# Antibody substitutions against a molybdopterin synthase sulfur carrier subunit

The surface this antibody covers combines a short, highly charged stretch, neighbouring hydrophobic and polar side chains, and a tail rich in proline and glycine. It belongs to the molybdopterin synthase sulfur carrier subunit from Tissierellia.

Target sequence: MKVEVRYFATLRSKGIKKETIELPNEMQVSELLEKLNIKDEDVAILLVNGIITTSDTIIQDKDTISLFPPVGGG

Starting antibody Fv: VH: EVQLVESGGGLVQPGGSLRLSCAASGFPIIYYSMHWVRQAPGKGLEWVASIKVDFLKKSYADSVKGRFTISADTSKNTAYLQMNSLRAEDTAVYYCARRDEGGLSYWGQGTLVTVSS VL: DIQMTQSPSSLSASVGDRVTITCRASQSISDDLAWYQQKPGKAPKLLIYSASTLQSGVPSRFSGSRSGTDFTLTISSLQPEDFATYYCQQDYTYPKTFGQGTKVEIK

Backbone model:
Amino acid sequence: MKVEVRYFATLRSKGIKKETIELPNEMQVSELLEKLNIKDEDVAILLVNGIITTSDTIIQDKDTISLFPPVGGG
Amino acid sequence: EVQLVESGGGLVQPGGSLRLSCAASGFPIIYYSMHWVRQAPGKGLEWVASIKVDFLKKSYADSVKGRFTISADTSKNTAYLQMNSLRAEDTAVYYCARRDEGGLSYWGQGTLVTVSS
Amino acid sequence: DIQMTQSPSSLSASVGDRVTITCRASQSISDDLAWYQQKPGKAPKLLIYSASTLQSGVPSRFSGSRSGTDFTLTISSLQPEDFATYYCQQDYTYPKTFGQGTKVEIK
């Protein structure tokens, strides 16, 4: 299955704003982020198809996952 | 403004229990990992536990595993540290902290826990 | 668990001195290292995160660098307010271990 991952702010450290990732099967968002070497603490807001969710959400074919880091300062 | 206020510290006998609270204001705790860090009198900093609510992730230092439980109540915007089977070596100031990018950017004032007979 | 070894444990310095504190990780932690300053009776204050990124509001005389698993905090010209204890912390993996601290004292 294929999913699109969108990176915002400092999560663009590789210079990538988005990428398509091929996955062998359905999995939780947390499992996808482990494969991408993205720490849970570096994600403040997690969107799947534009909807705020938690990392136990099951990713489906053609989903869009958007990742926003925790911003510093008040 | 961002504020963290710890409470629930005090004097307790060995084998006793305490629950610490970290009341957060100015931000929703669901967006950040919340950490407990302790410091024994005259000693260095020791990381104790953290919670990342939206990732269902709780983590503990080996020195407290099985005795301490971190939790959060997002409706009260408060994190908790339940401390059971307390020992003299648990005597410390306990700080609550919010992790931003790469570090613990906001800290509370700390609450003192003294474990003594 | 990742061990963080700070050196020296303490040092004495004068206002205006260049001060260097080191922290070694027991394994690779990428750039995931933070430095904190703590004054007596106060909570720690974040100085540097991601090895070399200066926290907002921290004076530019503070800097951080990495060489492999060795990390360095440098104060280019020590000021009276910089006499404190400094800690490193790895932010790479759980548990988020601290170094044992370095006390910077007035000479």

All structures and binding effects described here are computed, not measured in a laboratory. Residues are numbered sequentially along each chain, without a standard antibody numbering scheme. Each design is built on and compared with the reference, the best design so far, which is initially the starting antibody.

## Design 1: heavy-chain Y32W + D54L

Heavy-chain Y32 in CDR-H1 rests against target P70, and D54 in CDR-H2 makes a backbone hydrogen bond with target S55. What happens with tryptophan and leucine in their places?

Prediction: The modelled interaction stays about the same, and so the reference is kept. W32 still lies against P70, while L54 touches target T54 and lacks the bond to S55. Contacts also shift in neighbouring loops, so gains and losses may cancel.

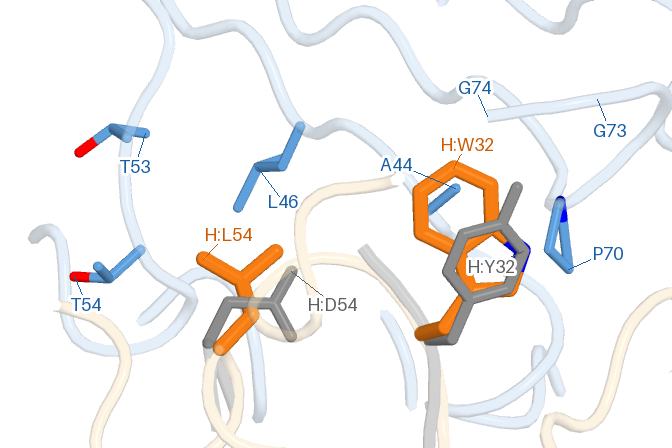
Heavy-chain Y32W + D54L near target A44, T54 and P70, with old side chains in gray, new ones in orange and target residues in blue. These views use one predicted model apiece and draw its polar contacts as dashes; the text counts only contacts that most of the models share.

## Design 2: heavy-chain L56F + E101Y

Heavy-chain L56 in CDR-H2 touches target D56. E101 in CDR-H3 hydrogen-bonds to target T10 and lies against T10 and P70. How do aromatic rings fare at these positions?

Prediction: The pair is predicted to strengthen binding and becomes the reference. F56 covers target T54 as well as D56. Y101 contacts target T10 and D42 and makes a backbone hydrogen bond with V71. The rings probably cover more surface, and losing a negative charge near D42 may help, but neither substitution can be credited separately.

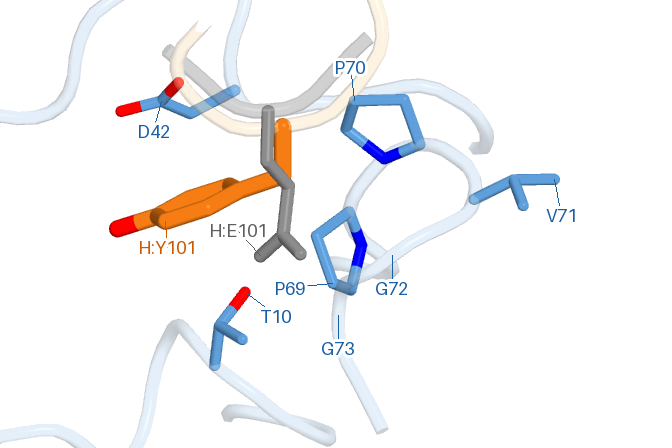
Heavy-chain E101Y with target T10, D42, P70 and V71.

## Design 3: heavy-chain Y101R

Heavy-chain Y101 now contacts target T10, D42 and the V71 backbone. What does a positively charged arginine do here?

Prediction: The modelled interaction gets weaker, and Y101 stays. R101 retains only the contact with T10 and forms no salt bridge with D42. This site seems to reward the packing of a ring more than a complementary charge.

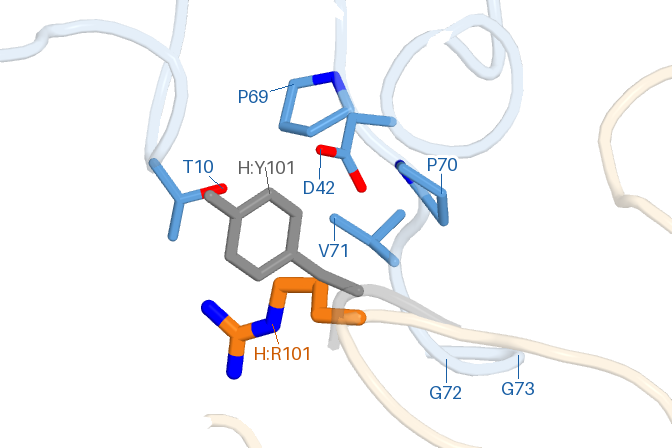
Heavy-chain Y101R with target T10, D42 and V71.

## Design 4: heavy-chain F55L + light-chain Y49V

Heavy-chain F55 in CDR-H2 nestles among target L33, D40, V43 and S55. Light-chain Y49, a framework residue, has no consistent contact with the target. What follows when both become smaller and aliphatic?

Prediction: The predicted effect is strongly negative, and the pair is dropped. The antibody can no longer be placed reliably on the target. Leucine may fill the F55 site poorly, though the framework substitution could also disturb the nearby loops.

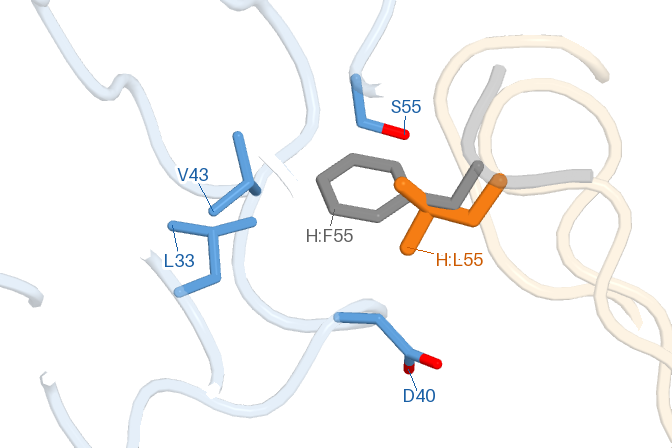
Heavy-chain F55L with target L33, D40, V43 and S55.

## Design 5: heavy-chain F55P + R98Y

Heavy-chain F55 again starts against target L33, D40, V43 and S55, while R98, at the base of CDR-H3, makes no lasting target contact. How do proline and tyrosine compare?

Prediction: These substitutions are predicted to weaken binding, so the reference stands. P55 keeps D40 and S55 but no longer reaches L33 or V43, and Y98 only grazes target G72 and G73. Lost hydrophobic contact is a plausible cause, although the two effects are not separated.

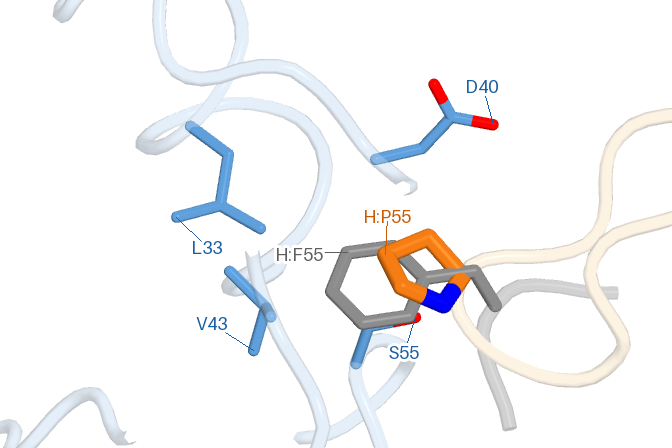
Heavy-chain F55P with target L33, D40, V43 and S55.

## Design 6: heavy-chain K52T + F55I

Heavy-chain K52 in CDR-H2 lies along target D40 and E41 and hydrogen-bonds to the V43 backbone. F55 shares D40 and V43 and also touches L33 and S55. What is the effect of two beta-branched replacements?

Prediction: The modelled interaction gets much weaker, and neither is kept. No dependable binding geometry emerges. Threonine lacks lysine's reach and charge, and isoleucine lacks a flat ring, so either or both could be responsible.

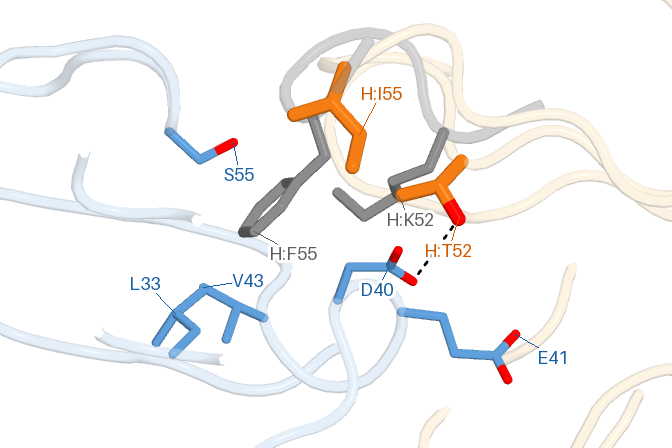
Heavy-chain K52T + F55I with target L33, D40, E41, V43 and S55.

## Design 7: heavy-chain F55R + Y101K

Heavy-chain F55 touches target D40 along with L33, V43 and S55, and Y101 touches D42 along with T10 and V71. What happens when both rings give way to positive charges?

Prediction: This pair is predicted to weaken binding sharply and is set aside. The antibody's position on the target becomes uncertain. A nearby aspartate apparently does not make up for a lost ring, which agrees with the result for Y101R.

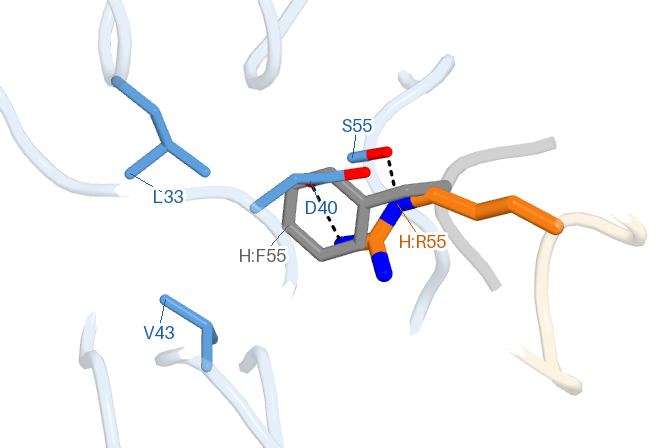
Heavy-chain F55R with target L33, D40, V43 and S55.

## Design 8: heavy-chain S33Y + K57H

Heavy-chain S33 in CDR-H1 sits against target E41 and hydrogen-bonds to it. K57 in CDR-H2 just brushes target D40. How does the interface respond to tyrosine and histidine?

Prediction: The predicted effect is large and negative, leaving the reference in place. There is no trustworthy model of the complex to inspect. Tyrosine could crowd E41, which several antibody side chains surround, but a contribution from H57 cannot be excluded.

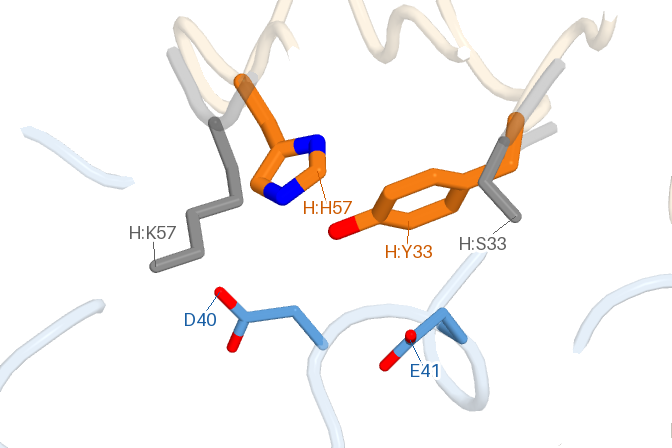
Heavy-chain S33Y + K57H with target D40 and E41.

## Design 9: heavy-chain D54N

Heavy-chain D54 hydrogen-bonds to target S55 through its backbone. What changes when its carboxylate becomes an amide of similar size?

Prediction: The modelled interaction gets stronger, and N54 joins the reference. It keeps the backbone pairing with S55 and adds a hydrogen bond to the target A44 backbone. Nearby, heavy-chain Y31 reaches target I52 and the F55 backbone bonds to S55, while light-chain Y94 loses a bond to target D40. The amide's ability to donate a hydrogen bond probably matters. Leucine also removed the charge in design 1, alongside Y32W, and brought no gain.

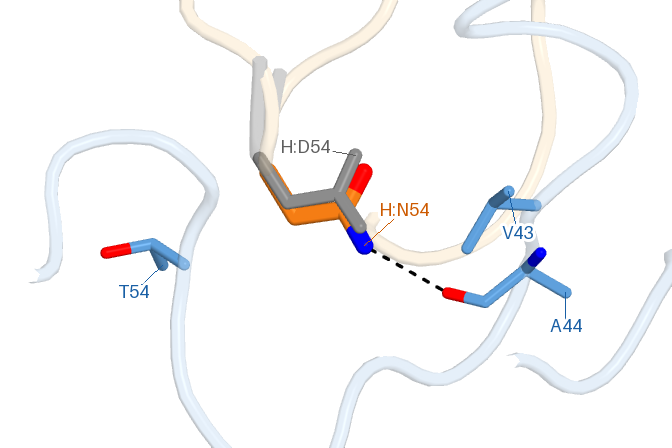
Heavy-chain D54N with target V43, A44 and T54.

## Design 10: light-chain K96R

Light-chain K96 in CDR-L3 forms a salt bridge with target E41 and lies near the positive target K39. How does arginine, with the same charge, compare?

Prediction: The substitution is predicted to weaken binding, so lysine remains. R96 has the same partners as K96. Elsewhere, heavy-chain F55 loses its backbone bond to target S55 and heavy-chain K57 gains a salt bridge with target D40. These contacts do not clearly explain the result.

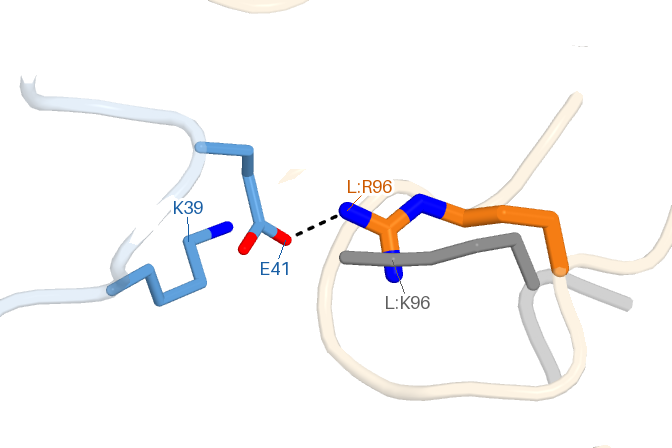
Light-chain K96R with target K39 and E41.

## Design 11: heavy-chain S33N + light-chain D91L

Heavy-chain S33 hydrogen-bonds to target E41. Light-chain D91 in CDR-L3 holds target K39 through a salt bridge and a backbone hydrogen bond, though it also sits near the negative E41. What do asparagine and leucine do here?

Prediction: The modelled interaction gets far weaker, and the pair is discarded. N33 touches E41 without a hydrogen bond, and L91 hardly meets K39 or E41. Heavy-chain R99 also loses its bond to the E41 backbone. Light-chain Y92 gains a backbone bond to K39, but this seems too little to repair the polar network.

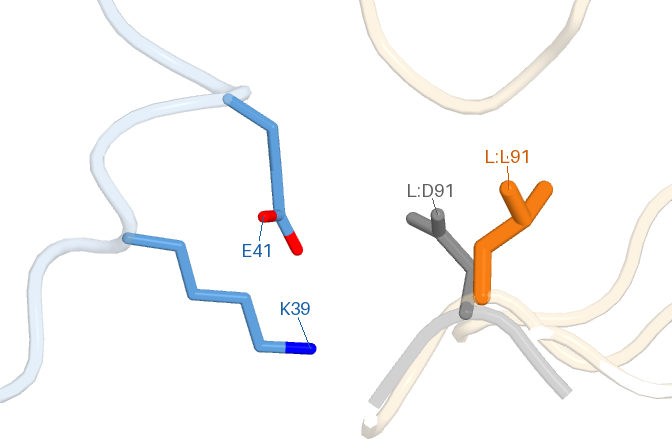
Light-chain D91L with target K39 and E41.

## Design 12: heavy-chain D100Y + light-chain D91Y

Heavy-chain D100 in CDR-H3 rests on target V71, and light-chain D91 pairs with target K39. What if both aspartates become tyrosines?

Prediction: The predicted effect is strongly negative, and both aspartates stay. Y100 spreads across target P70, V71 and G72, but Y91 makes only glancing contact with K39. Designs 11 and 12 both lose the salt bridge from D91, which suggests a common cause, although neither tests it alone.

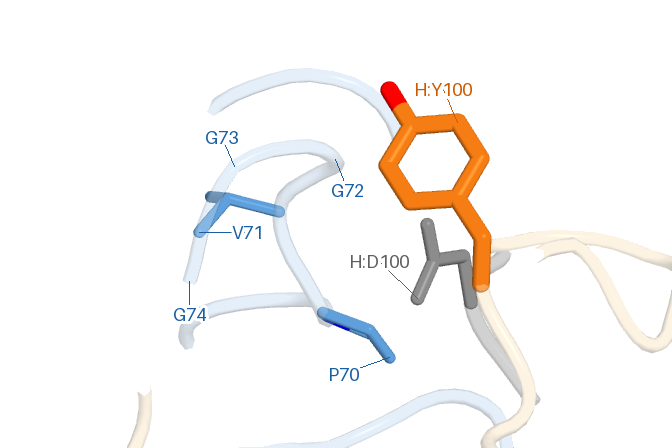
Heavy-chain D100Y with target P70, V71 and G72.

## Design 13: heavy-chain F55N

Heavy-chain F55 contacts target L33, D40, V43 and S55, and its backbone bonds to S55. How does a small polar side chain perform in that space?

Prediction: Asparagine is predicted to weaken binding greatly and is not carried forward. N55 hydrogen-bonds to D40, and heavy-chain K52 gains a salt bridge there, but the ring's packing disappears. Heavy-chain N54 also loses its bonds to target A44 and S55. This single substitution isolates position 55 and suggests that the ring both fills a partly hydrophobic site and seats the surrounding loop.

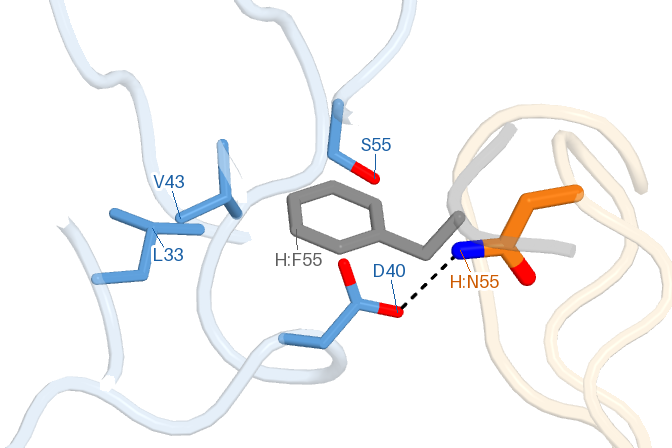
Heavy-chain F55N with target L33, D40, V43 and S55.

## Design 14: heavy-chain K57R + light-chain T93G

Heavy-chain K57 makes only marginal contact with target D40, and light-chain T93 in CDR-L3 has no regular target partner. What comes of arginine and glycine at these positions?

Prediction: The predicted effect is positive, and this design becomes the reference. R57 lies against D40 and forms a salt bridge with it, while heavy-chain K52 gains a bond to the D40 backbone. A closer hold on D40 is a reasonable explanation. G93 stays out of contact, but it could help by altering its loop.

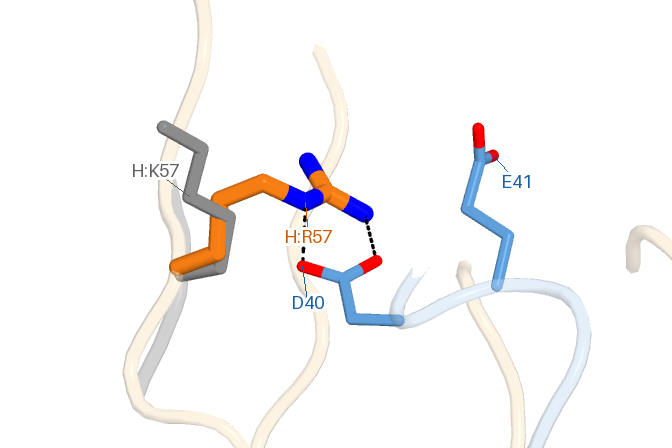
Heavy-chain K57R with target D40 and E41.

## Design 15: heavy-chain S33D

The hydroxyl of heavy-chain S33 hydrogen-bonds to target E41. What happens when aspartate takes its place?

Prediction: The modelled interaction gets weaker, and serine is retained. D33 still touches E41 but loses the hydrogen bond and brings negative charge close to target D40 and E41. Heavy-chain R99 loses its salt bridge with E41, and K52 its bond to the D40 backbone. Repulsion probably contributes here, while the tyrosine and asparagine designs suggest that size and bonding geometry matter too.

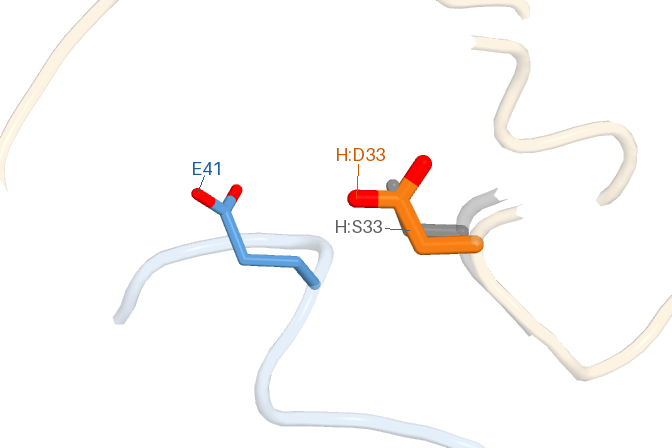
Heavy-chain S33D with target E41.

## The resulting antibody

Design 14 is the best overall. It carries heavy-chain D54N + L56F + K57R + E101Y and light-chain T93G. It is predicted to bind far more strongly than the starting antibody, and its interface is modelled with confidence.

Final antibody Fv: VH: EVQLVESGGGLVQPGGSLRLSCAASGFPIIYYSMHWVRQAPGKGLEWVASIKVNFFRKSYADSVKGRFTISADTSKNTAYLQMNSLRAEDTAVYYCARRDYGGLSYWGQGTLVTVSS VL: DIQMTQSPSSLSASVGDRVTITCRASQSISDDLAWYQQKPGKAPKLLIYSASTLQSGVPSRFSGSRSGTDFTLTISSLQPEDFATYYCQQDYGYPKTFGQGTKVEIK

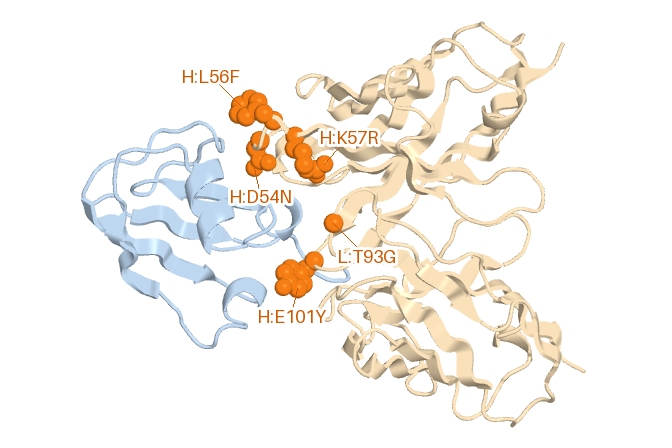
The whole final complex, with the target in pale blue, the antibody in pale orange and side chains that differ from the start as orange spheres.

## What this target wants from a binder

The predictions favor a closely matched polar network around target K39 to D42. Target E41 takes hydrogen bonds from heavy-chain S33 and H35 and light-chain Y94, plus salt bridges from heavy-chain R99 and light-chain K96. Small, neutral serine suits position 33, and lysine is preferred to arginine at 96. Target K39 pairs with acidic light-chain D32 and D91, while target D40 is held by basic heavy-chain K52 and R57. Several of these residues are never varied alone, so their roles rest mainly on modelled contacts.

Beside this network, the predictions favor phenylalanine at heavy-chain 55, against target L33 and V43, and an amide at heavy-chain 54 for the target A44 backbone. Aromatic rings at heavy-chain 56 and 101, introduced together, suit the surfaces at target T54 and D56 and at T10 and D42.

The predictions argue against replacing heavy-chain F55, putting bulk or negative charge at heavy-chain 33, and giving up light-chain D91. They also discourage trading a well-packed ring for a positive charge simply because a target aspartate is nearby.